The starting design was an 80-residue minibinder modelled against an Escherichia coli NADH:flavin oxidoreductase/NADH oxidase N-terminal domain-containing protein.

Target sequence: MILVITGCTYVTPSGIGFTHEFAAYDDRFINSLEKLAAAAKSGGAPAILQIFHAGNKAIPELVPNYDVISASASSVKSGDFMKRVVQSREMTENEIQETIRAFGDVTKRAIKAGFDGVELHGAHGFLLQNFFSPLFNQRNDRWGGDLEGRMRFPLAVLQEVKKWQRISIPLK

Starting binder: SMPLAKPGKDADGNTIYFLFANLSDDDDDDDDDNIVIFVLIDDGDDLKAHPATAEDLKDYSKDDLREMRKAAEGVRFFNR

Structure prediction before any mutation:
């Protein structure tokens, strides 16, 4: 089965990782998402919206208050497109919970806009990887530490998206 | 990246997935030593997870798991 997977769509204003990404974090973007879904489906294939948050590779000039957020404070090179050092701040508990909810909210908007599903951006993982990798996650609370703690955020995101859709393995 | 593979069902009939988490900060790094496997258990309503133990993986060789990871896709969700 052939799918049409759209380009990266960020789930909160703090999650923009590329200058031309689509936003999906607010209901005002639903009309744009509808147009994207219709275009992706125009050949008869199902349409999948890729959703993500850039984490410590977000673009400081494009996020609110130049405030780049991640699992832990860090100074890391941006993704291969930006190739610069980005300073990030450790997310608060409230920001973690808001971000988990945002993944679910964008999933609901994708459904309303006519997408057949979503994909968590698997190639880079940005914020999700910021939490599960011990290189980027040095938190001392329940969202860090051992592997179970570091995976807690990525798994909470998966569960939040699953509330609105089912997990599927595509046919070859 | 977090490829997902579906190895089957558990004794209670729940759907079991293996989630392959790459701990490297570079998606081009395909070294098996950087891969951690999680068992995801989907009972229809909830998704539970734990790190895979030797018991969870006993029926799969290292080559089997590598083949599963390479064939797996990113985590995709479809409308119910």
């Amino acid at each position: 089965m052939i799918l049409v997977i759209t380009g990266c769509t960020y789930v909160t204003p703090s999650g923009i990782g590329f200058t031309h990404e689509f936003a999906a974090y607010d209901d005002r973007f639903i009309n744009s998402l509808e147009k994207l879904a219709a275009a992706a489906k125009s050949g008869g294939a199902p349409a999948i919206l890729q959703i993500f948050h850039a984490g410590n590779k977000a673009i400081p000039e494009l996020v609110p208050n130049y405030d780049v957020i991640s699992a832990s404070a860090s100074s890391v090179k941006s993704g291969d497109f930006m190739k610069r050092v980005v300073q990030s701040r450790e997310m608060t508990e409230n920001e973690i919970q808001e971000t988990i909810r945002a993944f679910g909210d964008v999933t609901k908007r994708a459904i309303k806009a006519g997408f057949d599903g979503v994909e968590l951006h698997g190639a880079h993982g940005f914020l999700l990887q910021n939490f599960f990798s011990p290189l980027f996650n040095q938190r001392n609370d329940r969202w860090g530490g051992d592997l179970e703690g570091r995976m807690r955020f990525p798994l909470a995101v998966l569960q939040e998206v699953k509330k609105w859709q089912r997990i599927s393995i595509p046919l070859k | 990246s977090m490829p997902l593979a579906k190895p089957g069902k558990d004794a209670d009939g729940n759907t079991i997935y293996f989630l392959f988490a790459n701990l490297s900060d570079d998606d081009d790094d395909d070294d098996d030593d950087n891969i951690v496997i999680f068992v995801l258990i989907d009972d229809g309503d909830d998704l539970k997870a734990h790190p895979a133990t030797a018991e969870d993986l006993k029926d799969y060789s290292k080559d089997d798991l590598r083949e599963m990871r390479k064939a797996a896709e990113g985590v995709r969700f479809f409308n119910r």

All structures and outcomes here are predictions, and none was tested experimentally.

The binder's C-terminal strand and flanking residues ran between two target segments, making backbone hydrogen bonds to Asp116, Val118 and Leu120 on one side and Arg166 and Ser168 on the other. Binder Phe38 and Leu47 covered a hydrophobic helical face, while binder residues 23 to 27 lay near target His124 and Phe132.

The first mutant combined S1A, A5G, E73I and G74T. The original residues only grazed the target, with binder Glu73 near target Pro170 and binder Gly74 near target Glu119. On evaluation, this binder was predicted to bind far more weakly than the start. It could not be placed reliably, and such slight contacts did not explain the loss.

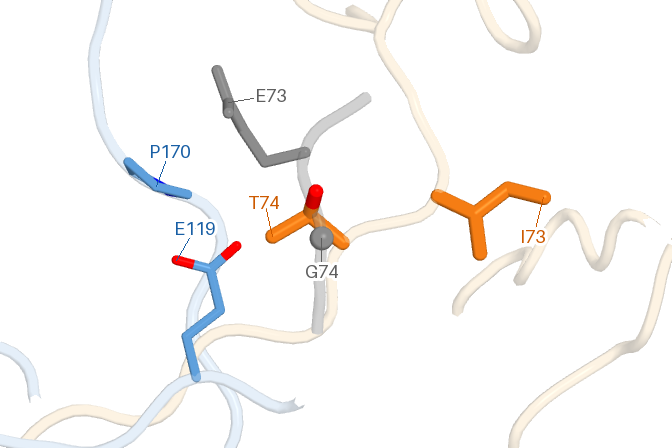
E73I and G74T overlaid on the earlier pose near target Glu119 and Pro170, with old side chains gray, new ones orange and target residues blue. The close-ups each come from a single predicted structure, whose polar contacts are dashed; the text goes by what most predictions agree on, which may be fewer bonds.

The next mutant carried M2F, L4A and D45N. Binder Met2 had rested on target Leu128 and Phe132, and binder Leu4 on target Ile169; binder Asp45 made little contact. With these in place, predicted engagement of the target was far worse than for the start. No dependable pose emerged. A rigid ring may have fitted poorly where methionine could flex, or alanine may have given up useful packing.

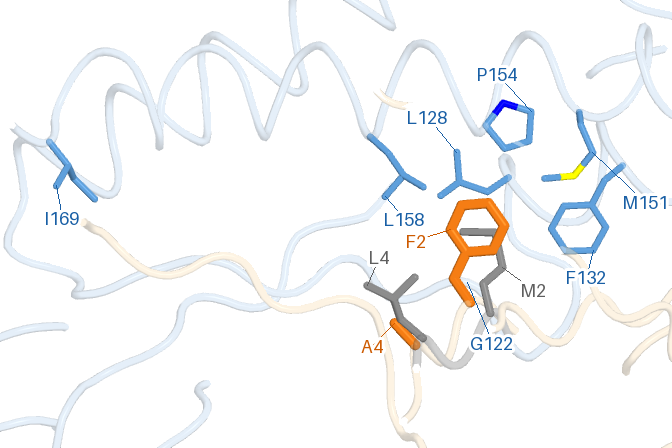
M2F and L4A near target Leu128, Phe132 and Ile169.

M2F was then joined by L47F, E73L and F78R. Binder Leu47 had lain against target Leu158, Lys162 and Ile167, and binder Phe78 against target Leu3, Ile48 and Ser168. In our computational screen, the set was predicted to weaken binding greatly. The binder's placement was uncertain. Putting a charge among hydrophobic side chains at binder position 78 was one plausible cause.

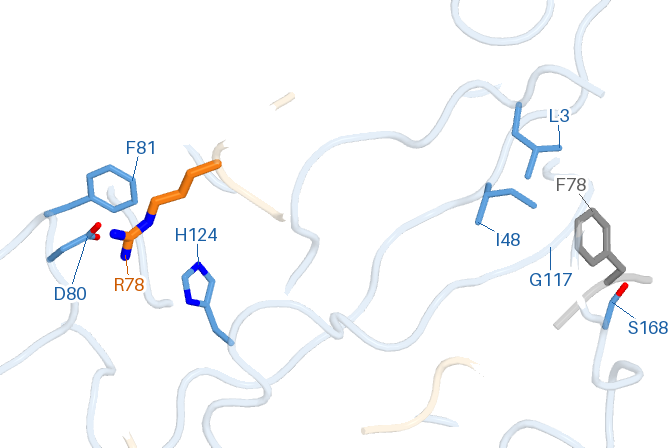
F78R overlaid on the earlier pose near target Leu3, Ile48 and Ser168.

A5E, Y17R and R80K followed. Binder Tyr17 had covered target Ile167 and Ile169, and binder Arg80 had touched target Gln165 and Arg166 and hydrogen-bonded to the target Lys162 backbone. This variant's predicted binding was weaker than that of the start. Binder Arg17 kept only target Ile167, binder Lys80 kept only target Gln165, and binder Glu5 skimmed the target's C-terminus. Reduced hydrophobic cover and the missing hydrogen bond may both have contributed.

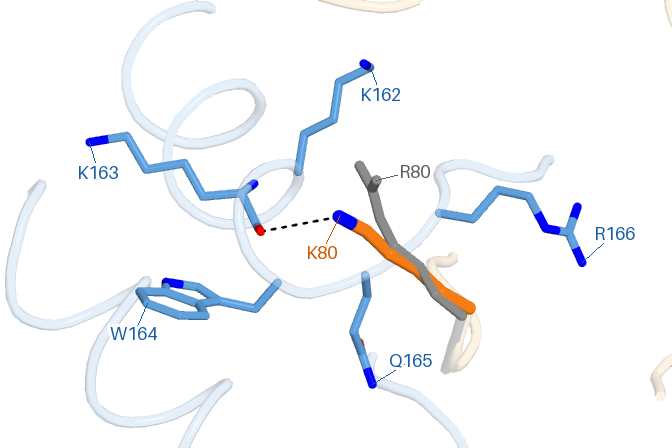
R80K near target Lys162, Gln165 and Arg166.

F38Y and L40A altered one binder strand, where Phe38 had contacted target Leu147, Met151 and Leu155, and binder Leu40 had brushed target Leu155 and Leu158. The variant was expected to bind much less strongly than the start. It had no well-defined pose. A hydroxyl on this nonpolar face, or a gap left by the shortened leucine, could have been responsible.

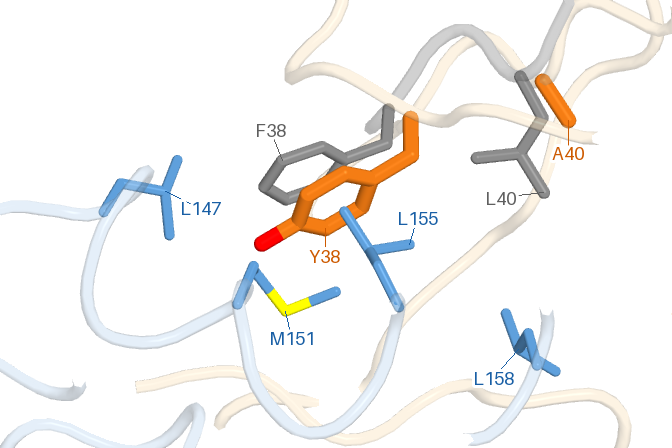
F38Y and L40A overlaid on the earlier pose near target Leu147, Met151, Leu155 and Leu158.

Y17F, A49V, R76I and N79P came together. Binder Ala49 had touched target Leu155, binder Arg76 had formed a salt bridge with target Glu119, and binder Asn79 had hydrogen-bonded to target Phe115, Asp116 and Gln165. The computed binding verdict: greatly worsened. No trustworthy pose was available, but proline was a suspect, since it lacks both the backbone NH and the side-chain amide of asparagine.

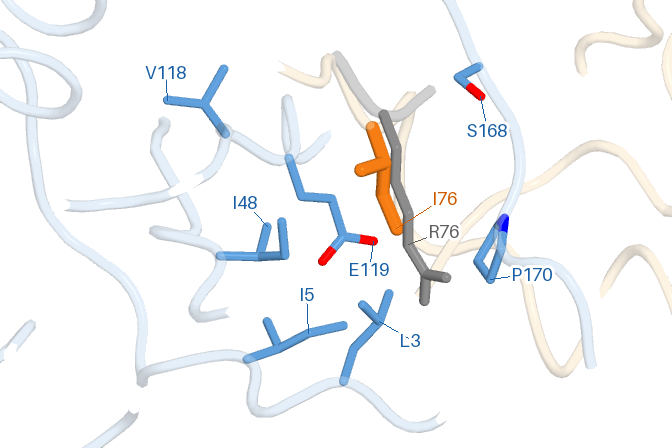
R76I near target Leu3, Glu119 and Pro170.

L23I, D27E and R76Q were also made on the start. Binder Leu23 had contacted target Phe132 and Pro134, binder Asp27 had hydrogen-bonded to target His124, and binder Arg76 had paired with target Glu119. On evaluation, this binder was predicted to bind more strongly, and it became the best design so far. Binder Gln76 replaced the salt bridge with a hydrogen bond and kept the backbone pairing with target Ser168. Binder Glu27 lost the hydrogen bond but lay against target Ala123 as well as His124, while binder Ile23 lost target Phe132. The longer acid or the neutral amide may have supplied the gain.

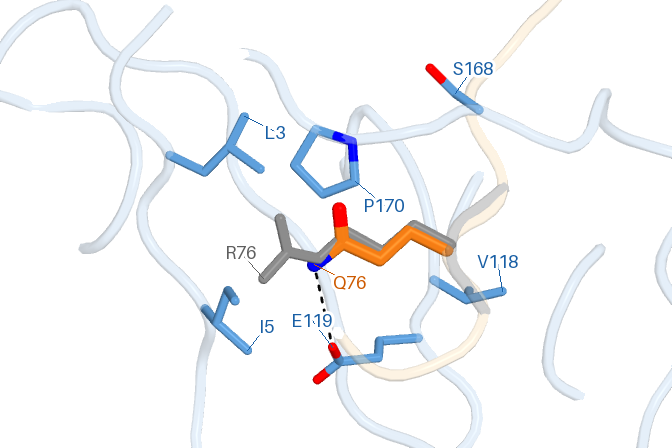
R76Q near target Glu119, Ser168 and Pro170.

On that background came E27R, F38R and L47F. Binder Glu27 had touched target Ala123 and His124, binder Phe38 target Leu147 and Met151, and binder Leu47 target Leu158 and Ile167. With these substitutions, modelled engagement was far worse than for the best design so far. The pose was unresolved, though arginine at binder position 38 seemed a poor match for its nonpolar partners.

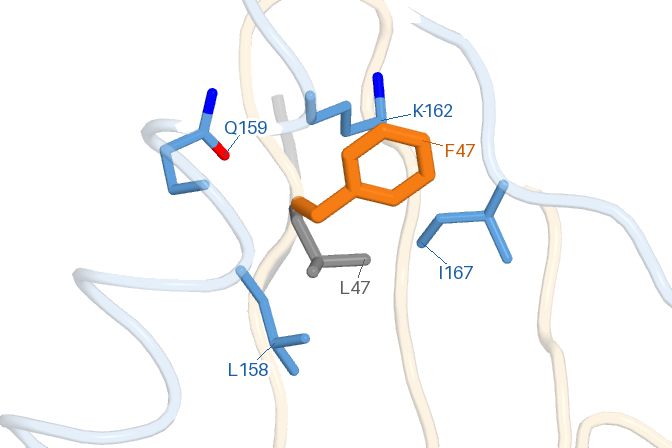
L47F overlaid on the earlier pose near target Leu158, Lys162 and Ile167.

Y17F, A21V, I23L and D32P were tried next. Binder Tyr17 had lain on target Ile167 and Ile169, binder Ala21 on target Phe132, and binder Ile23 on target Pro134; binder Asp32 had no lasting contact. Our screen predicted stronger binding, and all four were carried forward. Binder Val21 added target Met151, the restored Leu23 regained target Phe132, and binder Phe17 met target Ile167 and Ser168. Binder Pro32 stayed out of the interface. Fuller hydrophobic packing was a likely reason, although no substitution was isolated.

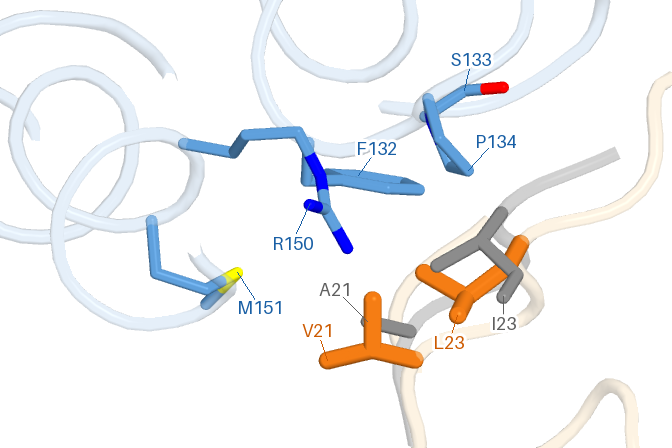
I23L and A21V near target Phe132, Pro134 and Met151.

Another mutant combined L4A, V36A, E73K and Q76R. Binder Leu4 had contacted target Ile167, binder Val36 target Leu147, and binder Gln76 target Glu119; binder Glu73 was peripheral. Its computed binding was much weaker than that of the best design so far. Binder Arg76 restored the salt bridge and binder Lys73 grazed target Glu119, but neither alanine held a contact. The lost packing may have outweighed any benefit from charge pairing.

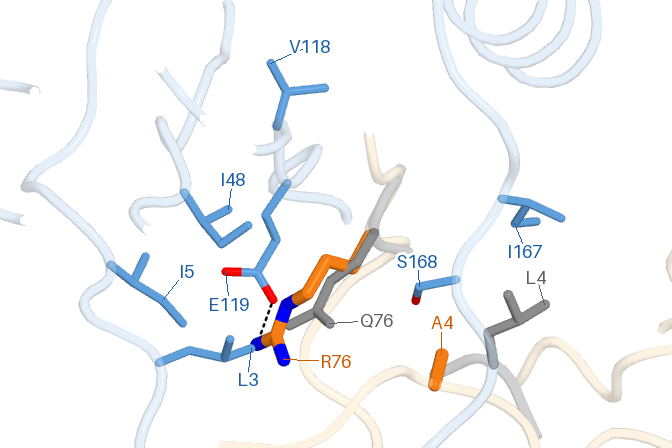
Q76R and L4A near target Glu119, Ile167 and Ser168.

S1G and T15D changed binder Ser1, which had skimmed target Gly122, Ala123 and Phe132, and binder Thr15, which had no regular target partner. The variant was expected to bind more strongly and became the best design so far. The backbones of binder Gly1 and Ser24 now hydrogen-bonded to target His124, while bonds to target Gln129 and Ser133 disappeared. Glycine may have let the terminus settle closer, though an indirect effect of binder Asp15, still off the interface, remained possible.

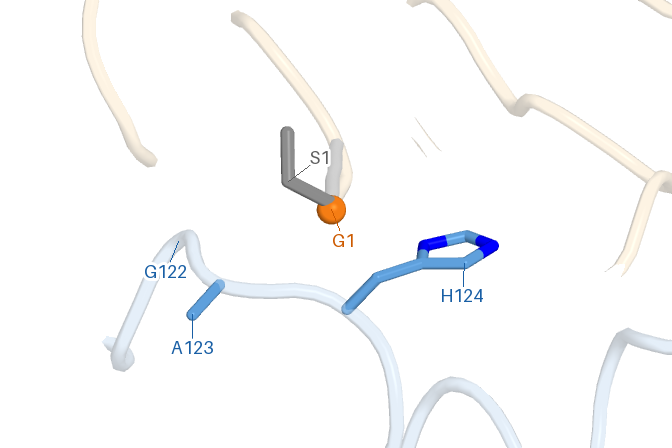
S1G near target Gly122, Ala123 and His124.

L23K, E27L and L47V followed. Binder Leu23 had covered target Phe132 and Pro134, binder Glu27 had hydrogen-bonded to the target His124 backbone, and binder Leu47 had rested on target Leu158, Lys162 and Ile167. The predicted binding verdict: much worse. Binder Val47 kept its partners, but binder Lys23 made only backbone hydrogen bonds and binder Leu27 lost contact, which pointed to the loop substitutions as the likelier cause.

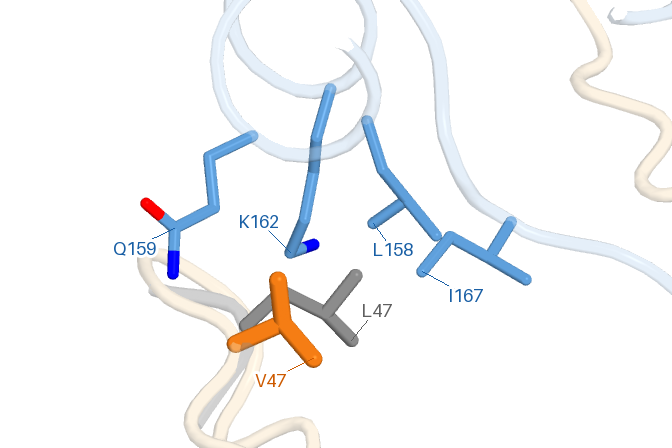
L47V near target Leu158, Gln159, Lys162 and Ile167.

F17Y and D42F replaced binder Phe17, which had spanned target Ile167 to Ile169, and binder Asp42, which had formed a salt bridge with target Lys162. On evaluation, this binder was predicted to bind far more weakly than the best design so far. Binder Tyr17 had no persistent contact, and binder Phe42 merely leaned on the lysine. Tyrosine had packed here in earlier designs, so the lost salt bridge may have mattered more than the hydroxyl.

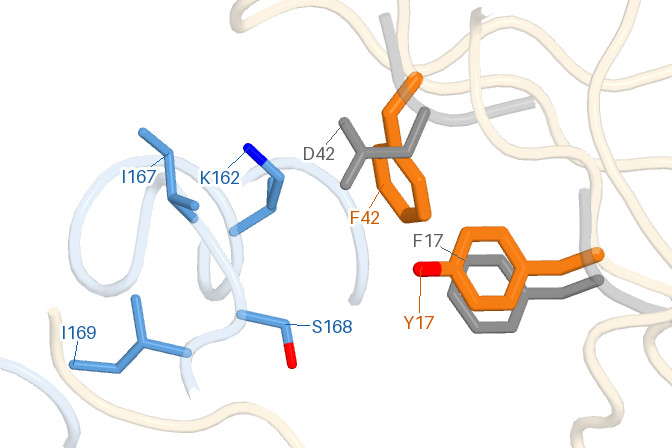
F17Y and D42F near target Lys162, Ile167 and Ile169.

F17H, L19M and V36L changed the same aromatic position along with binder Leu19, which had brushed target Met151 and Leu158, and binder Val36, which had touched target Leu147. With these in place, predicted engagement was far worse than for the best design so far. The new side chains kept most of the old contacts, leaving the size of the drop unexplained, although binder Gly1 and Glu27 lost their hydrogen bonds to target His124.

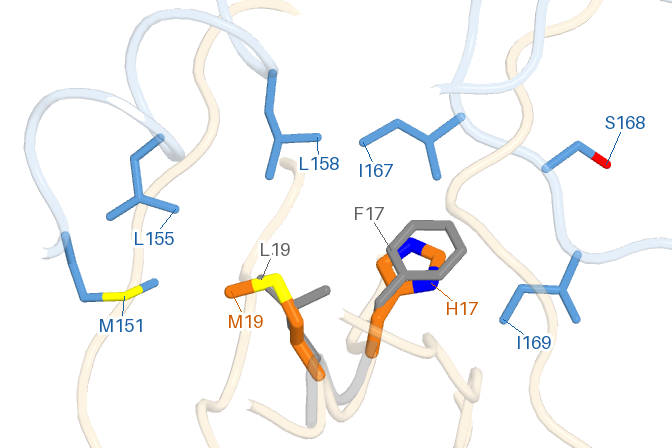
F17H and L19M near target Met151, Leu158, Ile167 and Ile169.

L4Y, K6Y, V21I and E27D were made together. Binder Leu4 and Lys6 had shared target Ile169, binder Val21 had touched target Phe132 and Met151, and binder Glu27 had reached target Ala123 and His124. Our screen predicted greatly weakened binding. Binder Ile21 kept its partners, but neither tyrosine made steady contact, and binder Asp27 touched target His124 without a hydrogen bond. The rings may have been too bulky, or the acid too short.

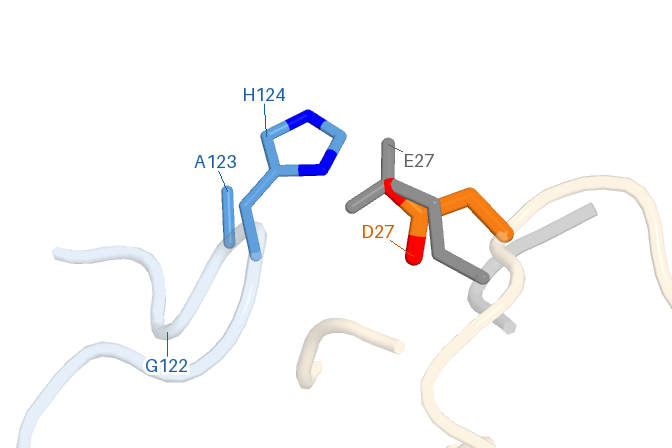
E27D near target Gly122, Ala123 and His124.

The best design overall was the one produced by S1G and T15D, which also carried Y17F, A21V, D27E, D32P and R76Q. It was predicted to bind far more strongly than the start, with a confidently modelled interface.

Final binder: GMPLAKPGKDADGNDIFFLFVNLSDDEDDDDPDNIVIFVLIDDGDDLKAHPATAEDLKDYSKDDLREMRKAAEGVQFFNR

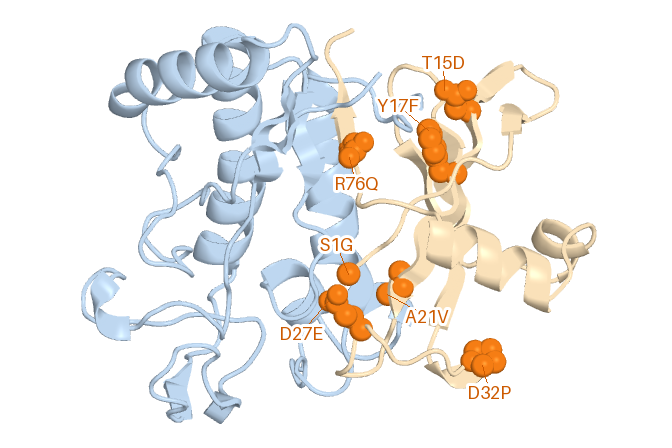
The final complex, with the target pale blue, the binder pale orange and side chains that differ from the start as orange spheres.

For this target, the predictions favored a binder whose residues 75 to 79 paired by backbone hydrogen bonds with both target segments, with Phe77 and Phe78 against hydrophobic side chains and amides at 76 and 79. They favored nonpolar binder residues elsewhere too: Met2, Val21 and Leu23 around target Phe132; Val36, Phe38 and Leu47 along the helical face; and Leu4 and Phe17 over target Ile167 and Ile169. The preferred polar contacts were binder Asp42 with target Lys162, and binder Gly1, Ser24 and Glu27 with target His124. Since substitutions always came in groups, the cautions are inferences: the predictions disfavored adding charge or hydroxyls to the hydrophobic contacts, trimming them to alanine, introducing rings at binder positions 2, 4, 42 or 47, and placing proline at 79.